The binder, a nanobody, covers a patch of phosphoribosyl-AMP cyclohydrolase from Enorma made up of the chain's N-terminus, one face of a helix and a neighbouring strand. The structures and every binding outcome below are computed predictions, not measurements.

Target sequence: MTIDDLTFDDRGLIPAVVQQYDTGEVLMVAWMNAESLRLTQETGTTWFWSRSRQELWNKGATSGNMQQVKEVLADCDADTLLVKVDSPGPACHTGNRTCFFQHLGSAE

Starting nanobody: DVQLVESGGGLVQAGGSLRVSCAASGRTSSANAMGWFRQAPGKEREFVAAISLLFGSTYYADSVKGRFTISRDSAKNTVYLQMNSLKPEDTAVYYCAASLTFAANLYKLPEAYDYWGQGTQVTVSS

This is the structural model for those sequences.
């Protein structure tokens, strides 16, 4: 599969689901462009595109909680990436293991 | 599985040029990179060059940088190594390899490669 086989959106972005490679735990979702994907391959660490800051972002570069890339897969439509990582530390800036910690719905 | 077949090896005088080719067949869609390694008699297999199949990015050992060029013809599933300004020290069996590994910082390591060709002899006479 080459870069031309991927389906980026009209902003040049593709969503990436970040998963712990051995447990299957979904850690976070972020967006990549072609350059952040290239940097992800070159460094073996996850690079994203920050939509709010309009800039490239290397996850964990400041905190030290780096995500070491094990495998990258595209979904069947090639419009979403699954990025399997070894990420021993917290994946969320809140300090939580994952960014998925708030429950939707009622007091049930 | 991926099958790799090298060709184009031979005898060449120092200062000359040679191009070796690697044709890939089989389940080539799973590979993330192709590379060239070489092994001289009595020496360990050493990294020469690699190319990312996703981006076309190229990587070289310091000993060949500026003299060798790796390239790809995706229509033919073929990777080339153009070797210029050849030296007697370049004499070796040249092996093509394919990697399922995503992270390019590992491409200089032979253990990152899952499939290997049979090799082609390159001999540089002085």
């Amino acid at each position: 599969m080459t870069i031309d086989d991927l389906t980026f959106d009209d902003r040049g972005l593709i969503p990436a689901v970040v998963q712990q490679y051995d447990t299957g735990e979904v850690l976070m979702v972020a967006w990549m462009n072609a350059e952040s994907l290239r940097l992800t391959q070159e460094t073996g660490t996850t690079w994203f595109w920050s939509r709010s800051r309009q800039e490239l972002w290397n996850k964990g570069a400041t905190s030290g909680n780096m995500q070491q890339v094990k495998e990258v897969l595209a979904d069947c439509d090639a419009d979403t990436l699954l990025v399997k990582v070894d990420s021993p530390g917290p994946a969320c800036h809140t300090g939580n293991r994952t960014c998925f910690f708030q429950h939707l719905g009622s007091a049930e | 599985d991926v099958q790799l077949v090298e060709s184009g090896g031979g005898l060449v005088q120092a200062g000359g040029s040679l191009r070796v080719s690697c044709a890939a067949s089989g389940r080539t869609s799973s590979a993330n990179a192709m590379g060239w390694f070489r092994q001289a008699p009595g020496k360990e297999r050493e990294f020469v060059a690699a190319i990312s199949l996703l981006f076309g990015s190229t990587y070289y050992a310091d000993s060949v940088k500026g003299r060798f060029t790796i390239s790809r013809d995706s229509a033919k599933n073929t990777v080339y190594l153009q070797m210029n300004s050849l030296k007697p020290e370049d004499t070796a069996v040249y092996y093509c390899a394919a990697s399922l590994t995503f992270a390019a910082n590992l491409y200089k390591l032979p253990e990152a490669y899952d499939y290997w060709g049979q090799g082609t002899q390159v001999t540089v006479s002085s």

Numbering runs sequentially along each chain, with no antibody scheme, and all swaps are in the nanobody. Its CDR2 residues Leu54 and Phe55 lie against target Ile3 and Leu37, while Phe102 in CDR3 sits between the helix and the strand. Binder Ser52, Tyr107 and the backbone at 102 and 104 hydrogen-bond to target Gln41. Each variant is compared with the parent sequence, meaning the best design up to that point.

F102Y+N105D ranks far worse, and the variant cannot be placed reliably on the target. Phe102 normally contacts target Thr40, Gln41, Val69 and Val72, while Asn105 only grazes the target's Gln41 to Gly44 stretch. A hydroxyl near the valines or a negative charge near target Glu42 could each be costly.

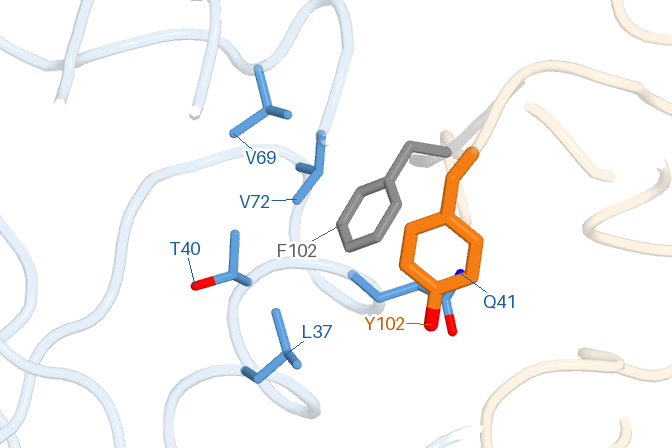
F102Y laid onto the parent's pose near target Thr40, Gln41, Val69 and Val72, with the old side chain gray, the new one orange and target residues blue. Throughout, dashed lines are the polar contacts of just the one model drawn; some don't hold up in repeat predictions, and the text doesn't count them.

S52Y+L53I is predicted to improve binding. Tyr52 rests against target Gln41 in place of the serine's hydrogen bond, and binder Tyr107 loses its bond to that glutamine too. Ile53, like the leucine, only brushes target Met1 and Thr2. The ring's broader contact may outweigh the lost bonds, though neither swap is tested alone. This becomes the parent sequence.

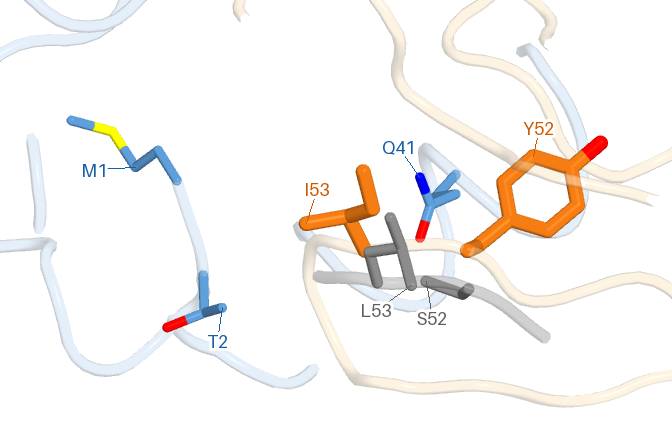
S52Y+L53I beside target Met1, Thr2 and Gln41.

With F102I+N105Y, predicted binding is much weaker and no dependable pose emerges. Isoleucine is hydrophobic, but may be too short to span helix and strand as Phe102 does. The other swap removes the Asn105 side chain, which in this parent touches target Thr43 and hydrogen-bonds to its backbone.

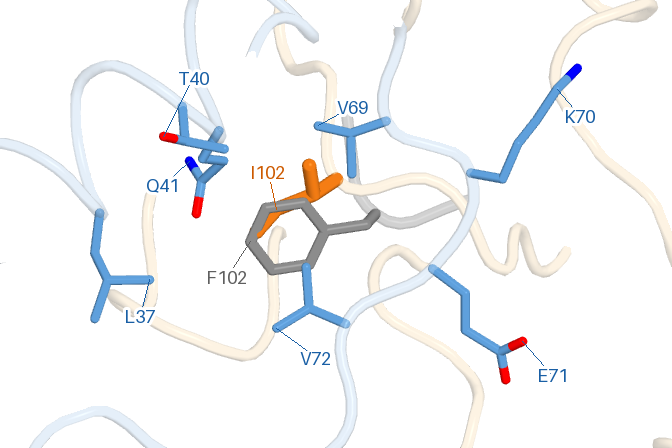
F102I among target Leu37, Thr40, Gln41, Val69 and Val72.

F102W+N105I leaves computed binding about level. Trp102 retains the phenylalanine's neighbours, reaches target Leu37, and hydrogen-bonds to the backbone of Thr40 rather than to Gln41. Ile105 trades the Thr43 contacts for a backbone bond with target Glu42, and binder Tyr52 no longer leans on Gln41. A larger ring seems to fit at 102, but with no net gain the parent stays.

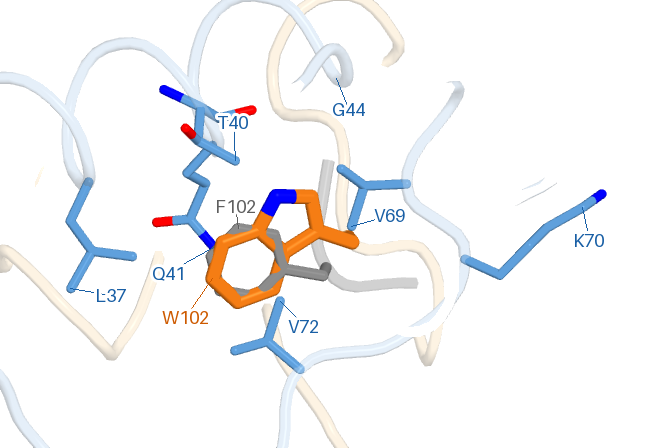
F102W among target Leu37, Thr40, Gln41, Val69 and Val72.

Y52H+F55Y sends computed binding sharply down and leaves the pose uncertain. Histidine offers target Gln41 a smaller ring, and Tyr55 brings a hydroxyl to where Phe55 meets target Ile3, Leu37 and Arg38. Burying that polar group could be expensive.

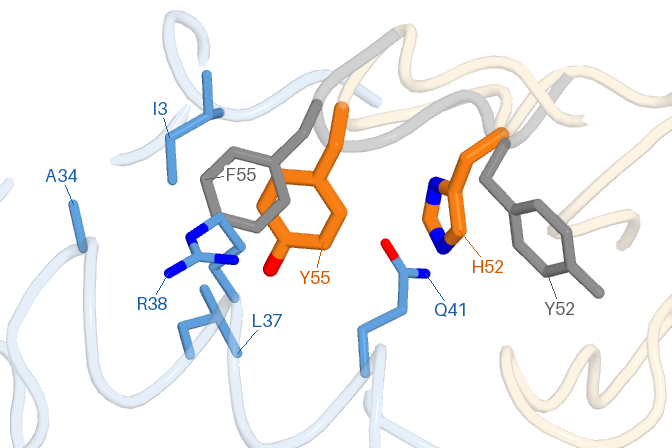
Y52H+F55Y laid onto the parent's pose near target Ile3, Leu37, Arg38 and Gln41.

L54I+F102S ranks far worse, with no trustworthy placement. In the parent, Leu54 nestles among target Thr2, Ile3, Leu37 and Gln41 and pairs its backbone with Ile3. Isoleucine branches closer to the backbone and might disturb that fit, while serine at 102 gives up the ring that covers the target's valines.

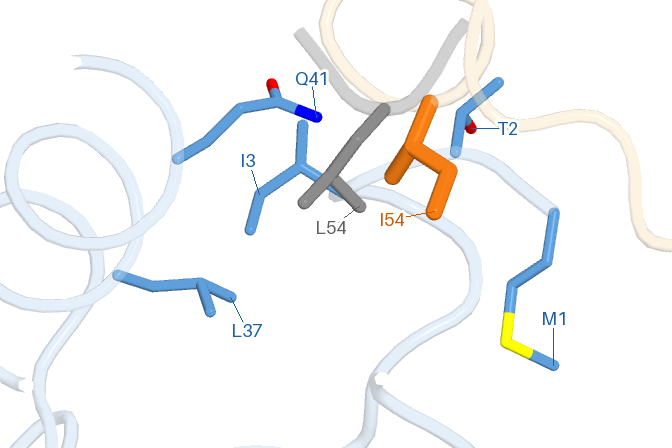
L54I laid onto the parent's pose near target Thr2, Ile3, Leu37 and Gln41.

L54M+F102Y is predicted to impair binding severely, and the docking is unreliable. Flexible methionine may fill Leu54's place less snugly. Tyr102 has now fared badly with different partners, which suggests its hydroxyl suits the site by target Val69 and Val72 poorly.

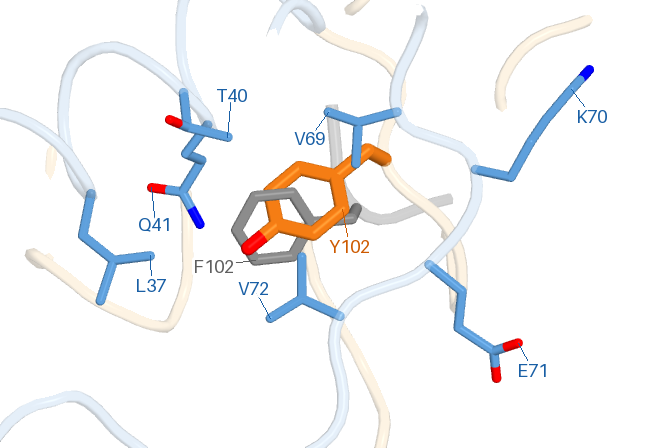
F102Y beside target Thr40, Gln41, Val69 and Val72.

For Y52R+F55W, computed binding drops steeply and the complex is poorly defined. Arginine replaces the ring against target Gln41 with a flexible, charged chain, and tryptophan may be too bulky for Phe55's place by target Leu37 and Arg38.

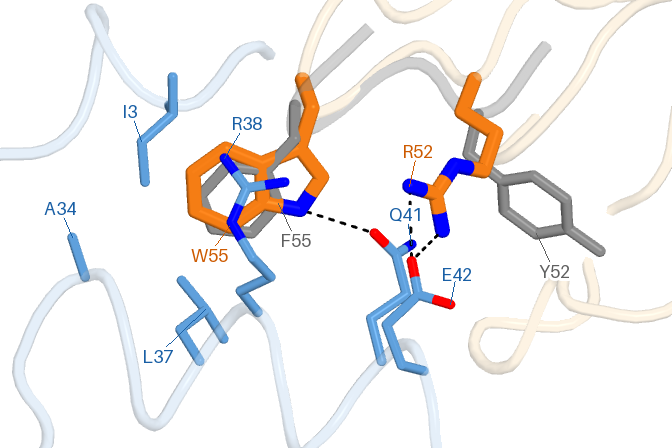
Y52R+F55W near target Ile3, Leu37, Arg38 and Gln41.

F55Y+A103Q also ranks far worse, without a settled pose. Ala103 makes only slight contact with target Gln41 and Gly44, but glutamine could crowd the loop. The second poor showing of Tyr55 hints that the patch at target Ile3 and Leu37 prefers a ring with no hydroxyl.

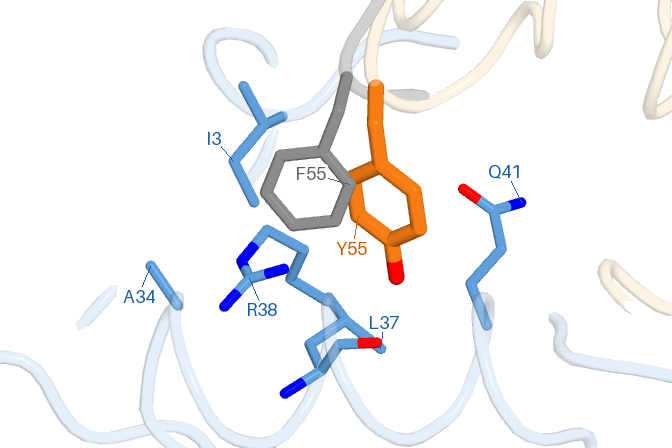
F55Y laid onto the parent's pose near target Ile3, Leu37 and Arg38.

L54N+F55G makes predicted binding much weaker, and the nanobody finds no clear position. Leucine turns polar and the phenyl ring disappears, probably stripping away the hydrophobic cover over target Ile3 and Leu37.

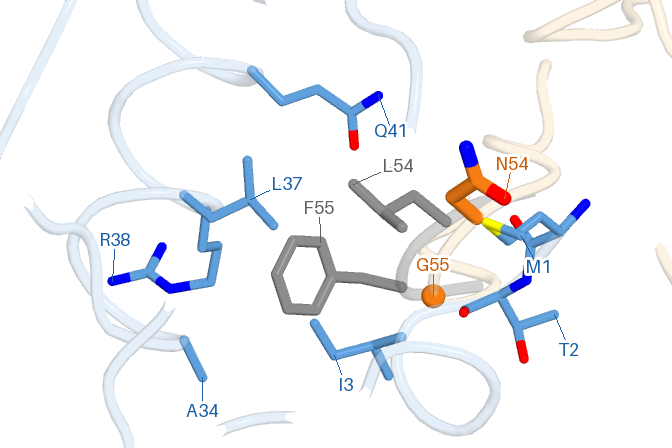
L54N+F55G laid onto the parent's pose near target Thr2, Ile3, Leu37 and Arg38.

Y52R+Y59S takes computed binding far down. The variant still docks, but Arg52 only skims target Gln41, and Ser59 loses the tyrosine's faint contact with target Glu42. Binder Asn105 also loses its hydrogen bond to the target's Thr43 backbone, so the effect seems to reach CDR3.

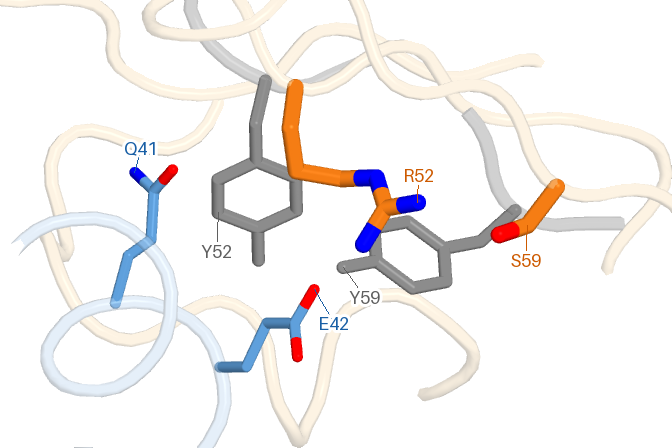
Y52R+Y59S beside target Gln41 and Glu42.

A104T+N105Y ranks better. Thr104 keeps the alanine's contact and backbone hydrogen bond with target Gln41. Tyr105 lies against target Thr43 without the asparagine's hydrogen bond, and binder Tyr52 eases away from Gln41. Larger side chains may cover the end of the helix more fully, but the contacts do not clearly explain the gain. Both swaps enter the parent sequence. Since Tyr105 is accepted here, F102I looks the likelier cause of the earlier F102I+N105Y drop.

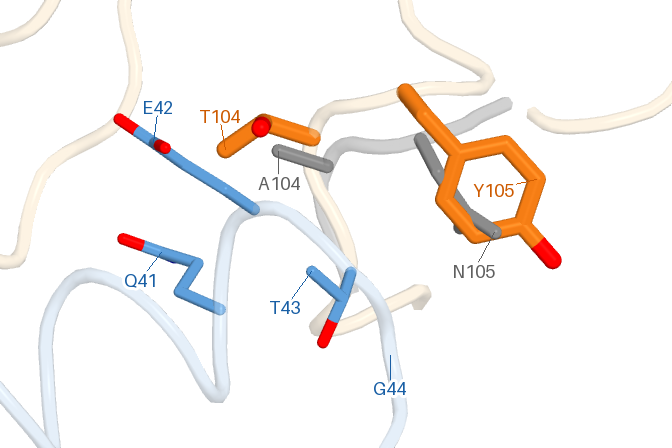
A104T+N105Y along target Gln41, Glu42, Thr43 and Gly44.

F102N+Y105L is predicted to impair binding heavily, leaving no credible pose. Small, polar asparagine is probably a poor match for target Val69 and Val72, and leucine removes the ring resting on target Thr43.

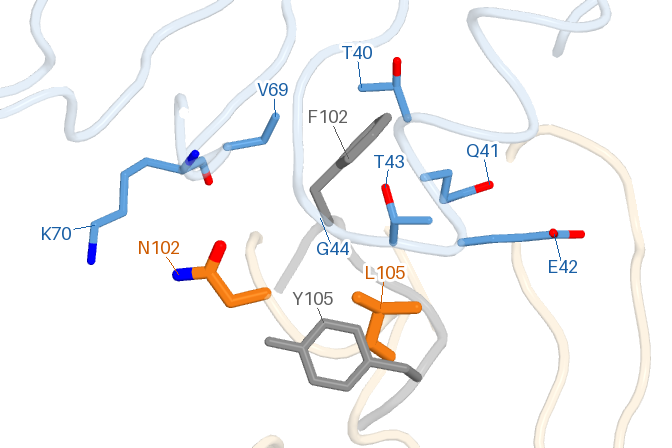
F102N+Y105L laid onto the parent's pose near target Thr40, Gln41, Thr43 and Val69.

With L54F+F55G, predicted binding is far weaker and the placement is doubtful. A ring at 54 apparently cannot make up for losing Phe55's contacts with target Ile3, Leu37 and Arg38, and it may itself crowd the leucine's site.

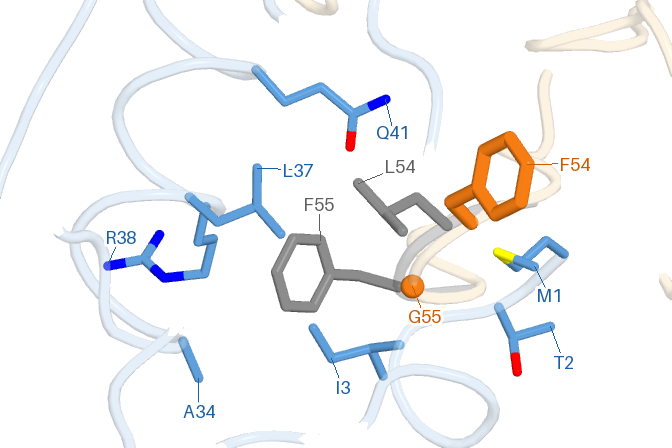
L54F+F55G laid onto the parent's pose near target Thr2, Ile3, Leu37 and Arg38.

Y52F+F55L ranks far worse. The pose holds, and Phe52 is as marginal to target Gln41 as Tyr52 now is. Leu55 still meets target Ile3 and Arg38 but no longer reaches Leu37. That gap is the likeliest explanation, although the missing hydroxyl at 52 could contribute.

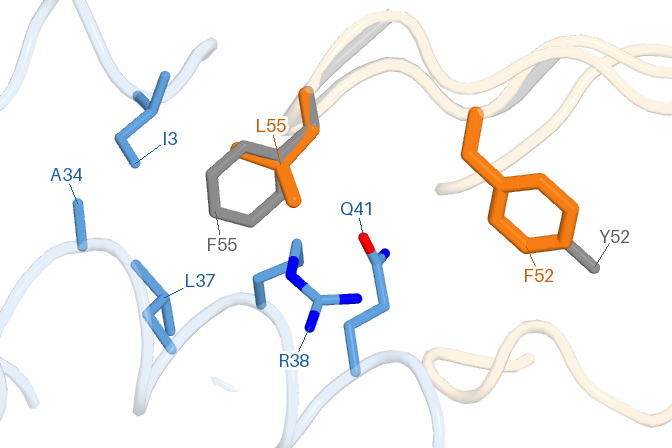
Y52F+F55L near target Ile3, Leu37, Arg38 and Gln41.

Under Y52R+A103V, computed binding falls a long way and the pose becomes unreliable. Tyr52 hardly reaches target Gln41, and Ala103 only grazes Gln41 and Gly44, so lost contacts explain little. Every variant carrying Arg52 does badly, perhaps because it unsettles the loops.

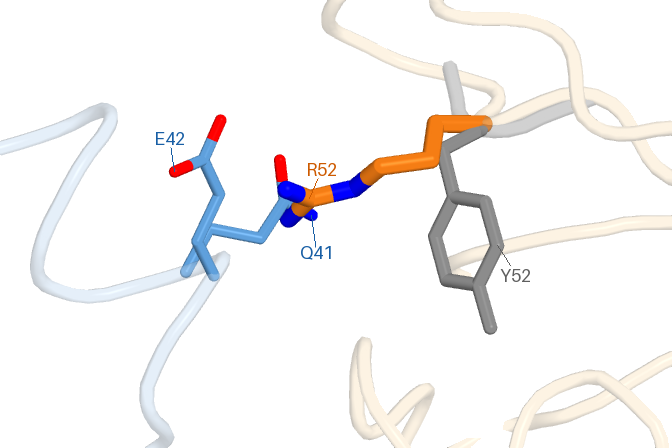
Y52R laid onto the parent's pose near target Gln41 and Glu42.

The best design overall carries S52Y+L53I+A104T+N105Y. It ranks far better than the starting nanobody, and its interface is predicted with confidence.

Final sequence: DVQLVESGGGLVQAGGSLRVSCAASGRTSSANAMGWFRQAPGKEREFVAAIYILFGSTYYADSVKGRFTISRDSAKNTVYLQMNSLKPEDTAVYYCAASLTFATYLYKLPEAYDYWGQGTQVTVSS

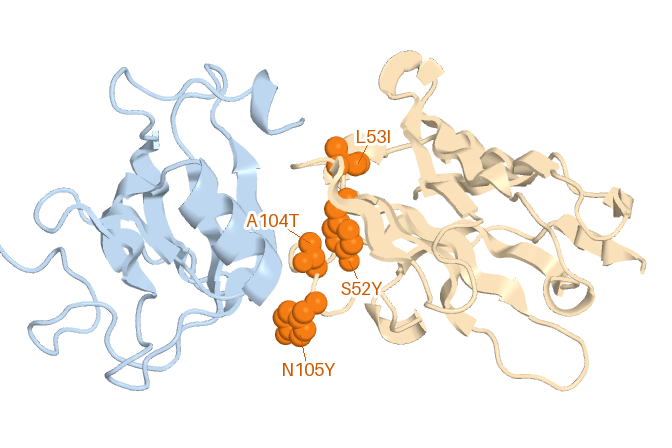
The whole final complex, with the target pale blue, the binder pale orange and side chains that differ from the start as orange spheres.

For this target, the predictions favor a hydrophobic centre built from binder Leu54, Phe55 and Phe102. Leucine at 54 fits against target Ile3 and Leu37 while pairing backbones with Ile3. Phenylalanine at 55 spans target Ile3, Leu37 and Arg38. Position 102 seems to need a large hydrophobic ring between target Thr40 and the strand valines, either phenylalanine or possibly tryptophan.

Around that centre, they favor backbone hydrogen bonds from binder 102 and 104 to target Gln41, Thr104 together with a Tyr105 that rests on target Thr43, and Tyr52 together with Ile53. Side-chain hydrogen bonds at the rim appear expendable. The predictions argue against replacing Leu54 or Phe55, putting tyrosine or a smaller residue at 102, placing arginine at 52, or enlarging Ala103. All swaps come in pairs, so these single-position preferences remain inferences.